# Designing a minibinder for a SPRY-associated protein

The target is a SPRY-associated domain-containing protein from Clupeocephala, possibly just one domain of it. The site combines a helix, a strand and neighboring loops, and a 71-residue minibinder meets it with its second and third helices.

Target sequence: AFHFNTTCLSLYFFCVGRLTGCKLTDTSCKVLASVLSSNPSHLRELDLSNNDLKDSGVKLLSAGLGDPHCRLETLRLSGCLVTEEGCASLVSALRSNPSHLRELDLSYNHPGDSGVRLLSAGLEDPHCRLEKLKYVEGLCQCSYQTCFTFQAS

Starting binder: SSEGVERAFDEMAEVGKESPMMGALYELFRVIYEERAEELKEEGDEEGLRKLNENMEEVLKENIEFYRRNQ

A model of the two together, with the target as the first chain:
Amino acid sequence: AFHFNTTCLSLYFFCVGRLTGCKLTDTSCKVLASVLSSNPSHLRELDLSNNDLKDSGVKLLSAGLGDPHCRLETLRLSGCLVTEEGCASLVSALRSNPSHLRELDLSYNHPGDSGVRLLSAGLEDPHCRLEKLKYVEGLCQCSYQTCFTFQAS
Amino acid sequence: SSEGVERAFDEMAEVGKESPMMGALYELFRVIYEERAEELKEEGDEEGLRKLNENMEEVLKENIEFYRRNQ
Repeated sequence: AFHFNTTCLSLYFFCVGRLTGCKLTDTSCKVLASVLSSNPSHLRELDLSNNDLKDSGVKLLSAGLGDPHCRLETLRLSGCLVTEEGCASLVSALRSNPSHLRELDLSYNHPGDSGVRLLSAGLEDPHCRLEKLKYVEGLCQCSYQTCFTFQAS
Repeated sequence: SSEGVERAFDEMAEVGKESPMMGALYELFRVIYEERAEELKEEGDEEGLRKLNENMEEVLKENIEFYRRNQ
């Protein structure tokens, strides 16, 4: 991985991709979904933090995450302008492809009570392998953040 | 340079014929590059564009090398 002032870390072929702060667009998300669903897919960790993906970008990515060829284990979407609609898309993807994702970071987003409930309900699926779910809810700061770190093991 | 990055993209396109994953990565890197390059050109940011070309060339070469080494 590497940085430069106004753009992104590279996506590495084998297991780790970092595209933080890259001004990703819906077009980029659509193509990235095809990377996730490639056969074979070797990508295991993907960090897309600090991109204004919004719910539309997350919906596009979710199509790739839900594909049985996707074997991603860690997904970071910190600070991506995700709301309850994006959470719904992610839950739907996890139901379609529940066996691999172990960590989901949605910190510094806006899931709302509805988004939290959707994610929590998704974790109740016995096929779900998710071990760590991170999010920050509302504007209540330090104590609220620590209350909502959930680990399923 | 713009010539160096285009040669690297050409090489990655060839690798993409062998590997669907590398082909998909080519498409991803191309979209990111073209959108950012156009933005920098519109801003008149010549130094930013030079850095983008250099960085993307290196990214492409690293991914091609990594793929070939791990065949």

All structures and binding effects here are computed, not measured. Every substitution is in the binder, and each candidate is built from and compared with the best design so far.

## Leu52Val/Asn63Leu

What happens when Leu52, resting on target Phe4, becomes valine, and Asn63, hydrogen-bonded to the backbone of target Leu11, becomes leucine?

The candidate ranks lower. No reliable binding arrangement emerges. Leucine's side chain cannot hydrogen-bond, but either substitution could be responsible.

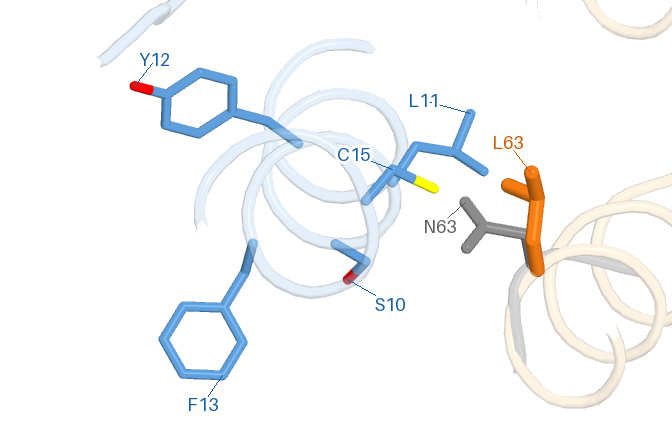
Asn63Leu near target Leu11, Tyr12 and Phe13, with the old side chain gray, the new one orange and target residues blue. These views use one predicted model apiece and draw its polar contacts as dashes; the description keeps to bonds found in a majority of the models.

## Arg36Gln/Arg69Ala

Arg36 grazes target Lys23, and Arg69 has no lasting contact. How does replacing both fare?

Predicted affinity is higher, and both substitutions are kept. Gln36 hydrogen-bonds to the backbone of target Cys22, while Ala69 stays uninvolved. The new bond and less positive charge near the lysine may help, though neither substitution is tested alone.

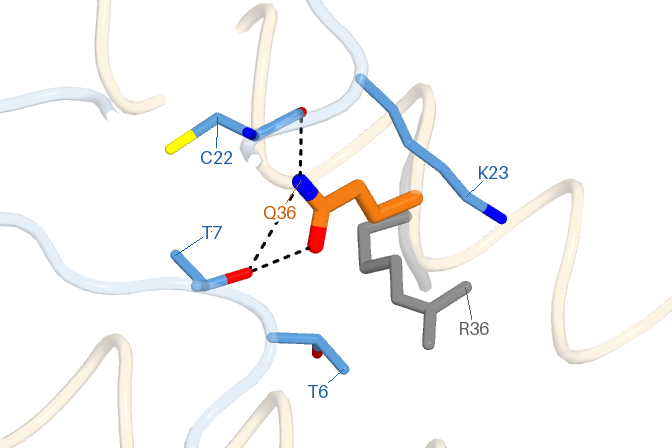
Arg36Gln beside target Cys22 and Lys23.

## Glu39Gln/Phe66Tyr

What follows from neutralizing Glu39, salt-bridged to target Lys23, and adding a hydroxyl to Phe66, which lies against target Tyr12, Phe13 and Phe14?

The ranking hardly moves, so neither is adopted. Gln39 loses the bridge, and Tyr66 retains both phenylalanines. The bridge may contribute little.

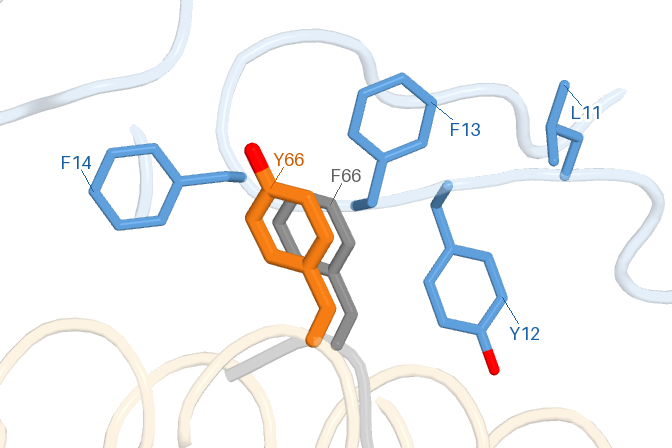
Phe66Tyr with target Tyr12, Phe13 and Phe14.

## Pro20His/Leu28Val

Pro20 has no stable contact, while Leu28 sits against target Ser28, Val31 and Leu32. How do histidine and valine compare?

They make a poorer predicted binder. His20 finds no partner, and Val28 loses the serine, although binder Ile32 gains target Leu19. Valine's shorter reach and weaker helix preference are possible causes.

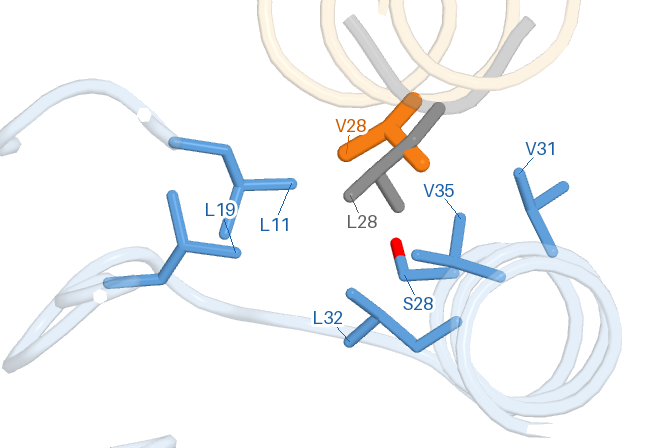
Leu28Val facing target Ser28, Val31 and Leu32.

## Phe66Tyr/Tyr67Asp

What if Phe66, on the target's Tyr12–Phe14 aromatic patch, becomes tyrosine while Tyr67, brushing target Phe14, becomes aspartate?

Predicted affinity is about the same, and the pair is dropped. Tyr66 contacts target Tyr12 and Phe14, and Asp67 remains marginal, suggesting that position 67 needs no ring.

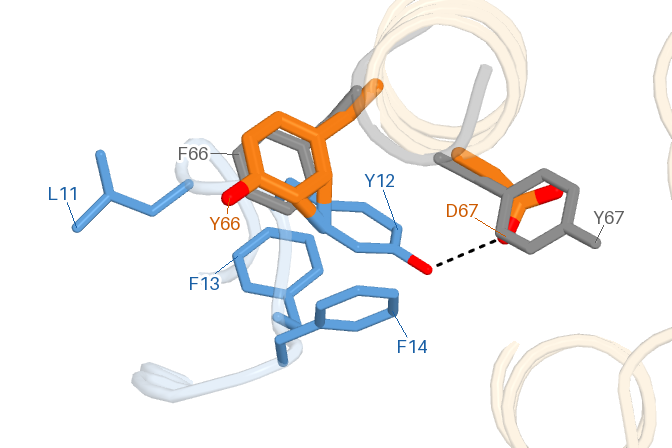
Phe66Tyr/Tyr67Asp near target Tyr12, Phe13 and Phe14.

## Val59Thr/Asn63Arg

Val59 leans on target Leu9, and Asn63 now only skims target Leu11. What do threonine and arginine do here?

The calculation disfavors them. Thr59 keeps its partner, Arg63 meets target Tyr12, and the binder shifts. Like the earlier leucine, arginine may fit less well than a compact amide, but both come with another substitution.

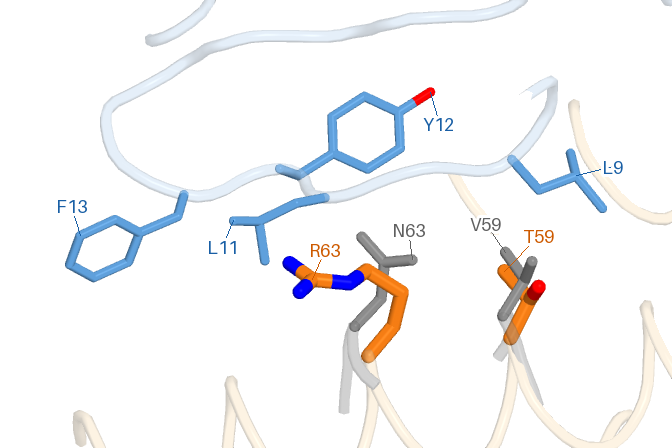
Val59Thr/Asn63Arg near target Leu9, Leu11 and Tyr12.

## Glu39Asp/Phe66Ile

How does the design respond to shortening Glu39, paired with target Lys23, and taking Phe66's ring off the aromatic patch?

It ranks about level, and neither substitution is kept. Asp39 loses the bridge, Ile66 holds only target Tyr12, and binder Leu52 gains target Phe4. Neither bridge nor ring appears essential.

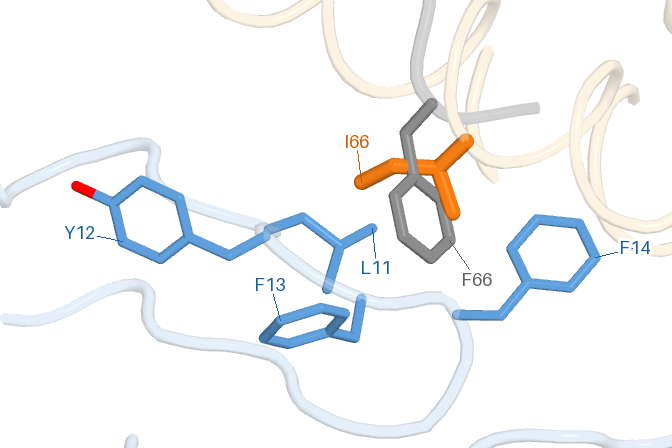
Phe66Ile with target Tyr12, Phe13 and Phe14.

## Met21Glu

Met21 rests on target Val35. What does an acidic side chain do in its place?

The candidate ranks far higher and becomes the best design so far. Glu21 nestles against target Ser38, Ser41 and His42, hydrogen-bonding to the histidine's backbone and side chain. The binder repositions: Phe66 trades target Phe14 for Leu11, and Val59 leaves target Leu9. The carboxylate probably anchors this polar loop as methionine cannot.

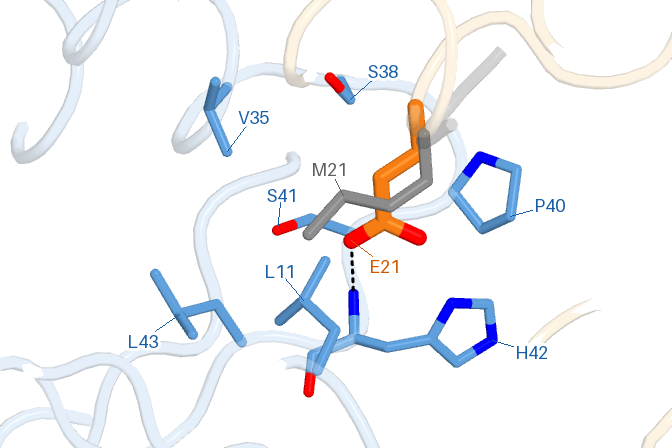
Met21Glu near target Val35, Ser38, Ser41 and His42.

## Glu35Leu

What comes of putting leucine at Glu35, which touches and hydrogen-bonds to target Thr25?

Predicted affinity is lower. Leu35 only brushes target Lys23 and Thr25, the binder moves, and its Leu28 loses target Ser28. The threonine seems to need a polar partner.

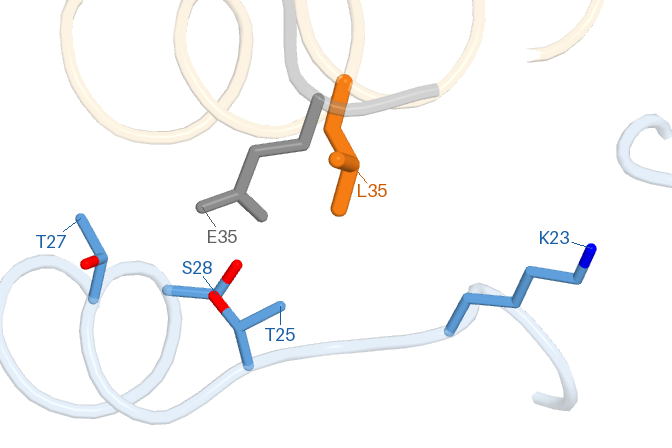
Glu35Leu beside target Lys23 and Thr25.

## Phe66Glu

Phe66 now contacts target Leu11, Tyr12 and Phe13. How does glutamate fare there?

The calculation shows no real preference, so phenylalanine stays. Glu66 keeps only the tyrosine, while binder Tyr67 picks up target Phe13, perhaps compensating.

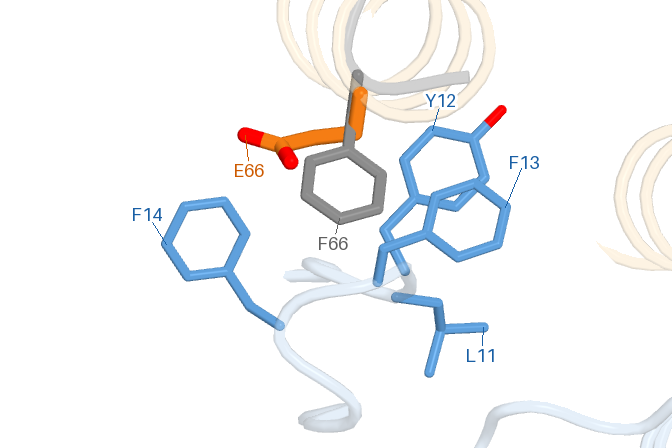
Phe66Glu with target Leu11, Tyr12 and Phe13.

## Pro20Ser/Phe66Ala

Pro20 grazes target Ser38 and Asn39, and Phe66 covers target Leu11 through Phe13. What happens with small residues at both?

The ranking is essentially unchanged, and neither is retained. Ser20 grazes the same residues, and Ala66 touches only target Phe13. Bulk at position 66 appears optional.

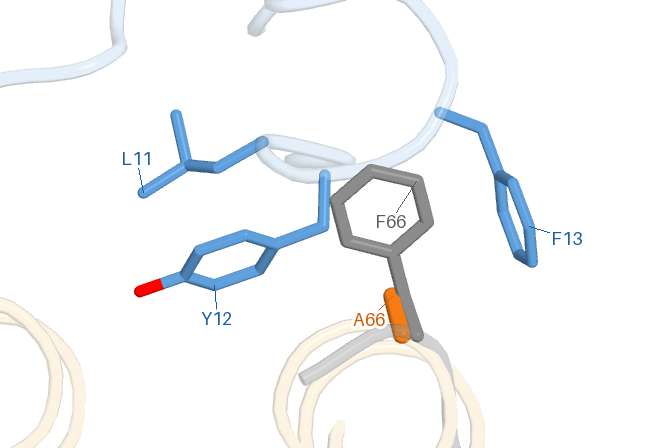
Phe66Ala with target Leu11, Tyr12 and Phe13.

## Glu21Leu

What is the effect of leucine at Glu21, which hydrogen-bonds to target His42?

This is a far poorer predicted binder. Leu21 merely brushes target Phe14 and Val35. The binder shifts, its Glu27 reaches target Val31, and its Ala24, Leu25 and Leu28 all leave target Val35. Losing the polar anchor apparently unsettles neighboring packing too.

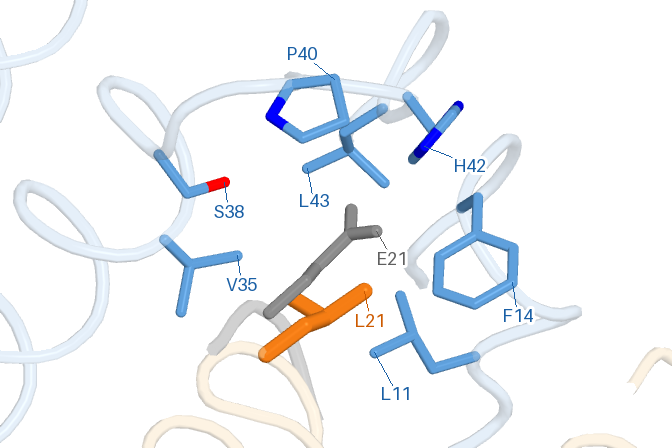
Glu21Leu near target Phe14, Val35 and His42.

## Ala24Arg/Asn53Asp

Ala24 touches target Val35, while Asn53 has no steady partner. How do arginine and aspartate compare?

The calculation favors the pair, which is carried forward. Arg24 lies along target Ser34 and Val35 and hydrogen-bonds to the serine's backbone, although binder Leu28 loses Val35. Asp53 remains uninvolved. Arginine's reach is a plausible explanation, but its contribution is not isolated.

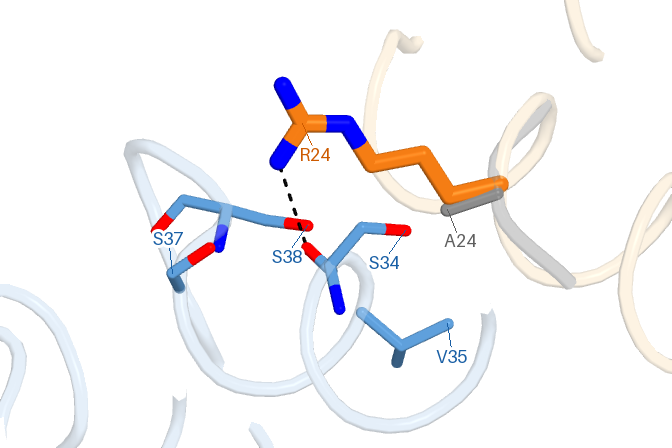
Ala24Arg beside target Ser34 and Val35.

## Glu21Gln/Phe66Glu

What if Glu21, bonded to target His42, becomes an amide while Phe66, on the aromatic patch, becomes an acid?

Predicted affinity is much lower. Gln21 still bonds to the histidine but loses its backbone, Glu66 only skims target Leu9, and the shifted binder pulls Arg24 off target Ser34. Since Phe66Glu was neutral earlier, the lost charge at position 21 is the likelier cause.

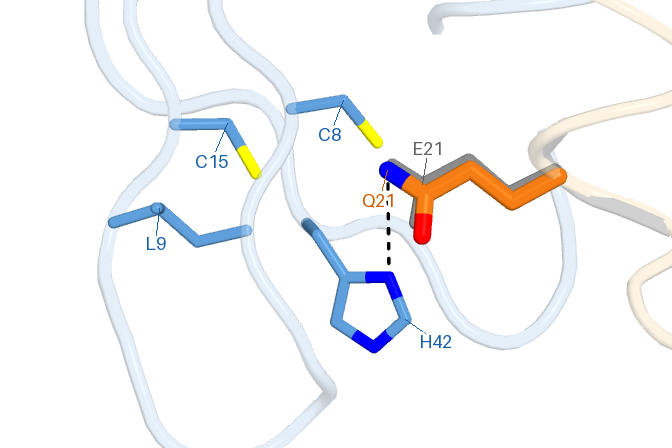
Glu21Gln near target Cys8, Leu9 and His42, with the old binder laid onto the new pose.

## Glu21Ile/Glu62Asn

Glu21 holds the target's His42 loop, and Glu62 has no lasting contact. What do isoleucine and asparagine bring?

The candidate ranks far worse. Ile21 touches only target Val35, and Asn62 finds no partner. Binder Arg24 loses its backbone bond, and Phe66 leaves target Phe13. The likely reason, as with leucine, is that a hydrocarbon cannot hydrogen-bond to the loop.

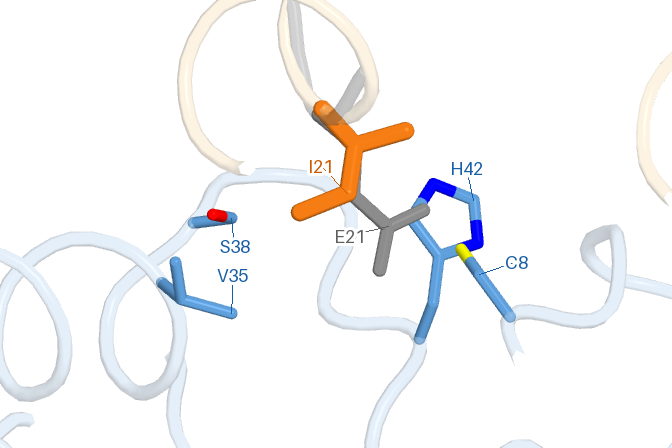
Glu21Ile near target Val35, Ser38 and His42, with the old binder laid onto the new pose.

## Glu39Ile/Phe66Leu

What happens when Glu39, bridged to target Lys23, and Phe66, on the aromatic patch, both become aliphatic?

The pair ranks lower. Ile39 scarcely reaches the lysine, and Leu66 contacts target Leu11 instead of the rings. Losing the bridge was tolerated before, so that alone does not explain the result.

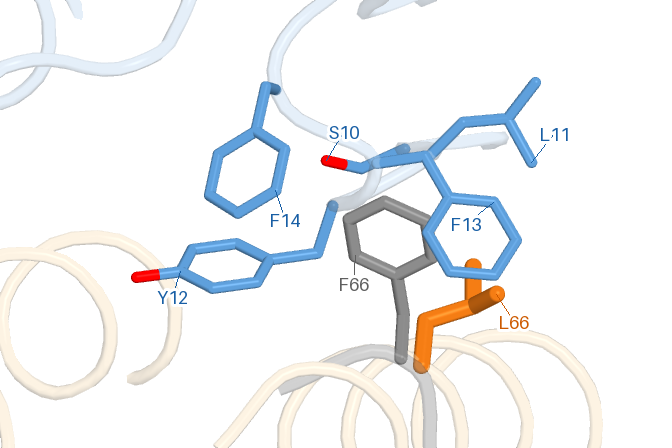
Phe66Leu near target Leu11, Tyr12, Phe13 and Phe14.

## Phe66Leu

How does leucine fare as the only substitution, replacing Phe66 against target Tyr12, Phe13 and Phe14?

Predicted affinity barely changes, and phenylalanine stays. Leu66 just grazes the tyrosine. This points to Ile39, alone or in combination, for the previous drop, perhaps because isoleucine suits a polar helix surface poorly.

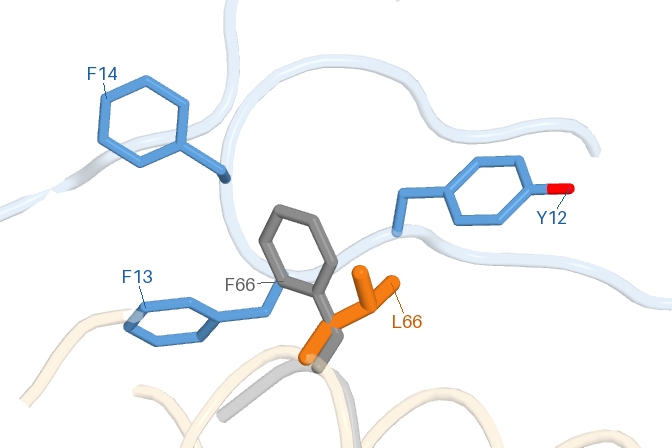
Phe66Leu with target Tyr12, Phe13 and Phe14.

## What this target wants

The best design overall carries Met21Glu, Ala24Arg, Arg36Gln, Asn53Asp and Arg69Ala. It ranks far higher than the start, with a confidently predicted interface.

Final binder: SSEGVERAFDEMAEVGKESPEMGRLYELFRVIYEEQAEELKEEGDEEGLRKLDENMEEVLKENIEFYRANQ

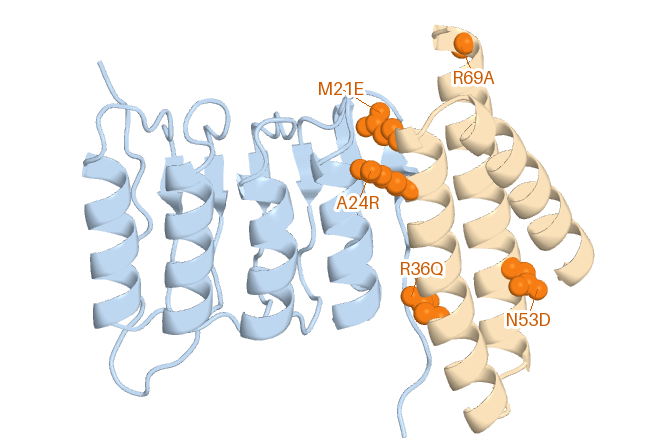
The final complex, with the target pale blue, the binder pale orange and side chains that differ from the start as orange spheres.

The predictions favor a second helix with a nonpolar middle flanked by hydrogen bonds. Binder Leu25, Leu28, Val31 and Ile32 supply the packing, against target residues including Leu11, Leu24, Val31, Leu32 and Val35. The clearest preference is glutamate at binder position 21, facing target His42, followed by a polar partner such as Glu35 for target Thr25. Binder Arg24, Gln36 and Asn63 bond to the backbones of target Ser34, Cys22 and Leu11, though their support comes from paired substitutions.

Binder position 66 accepts varied side chains, and the Glu39 salt bridge seems dispensable. The predictions argue against nonpolar residues or glutamine at position 21, leucine at 35 and, more tentatively, valine at 28, isoleucine at 39 and leucine or arginine at 63.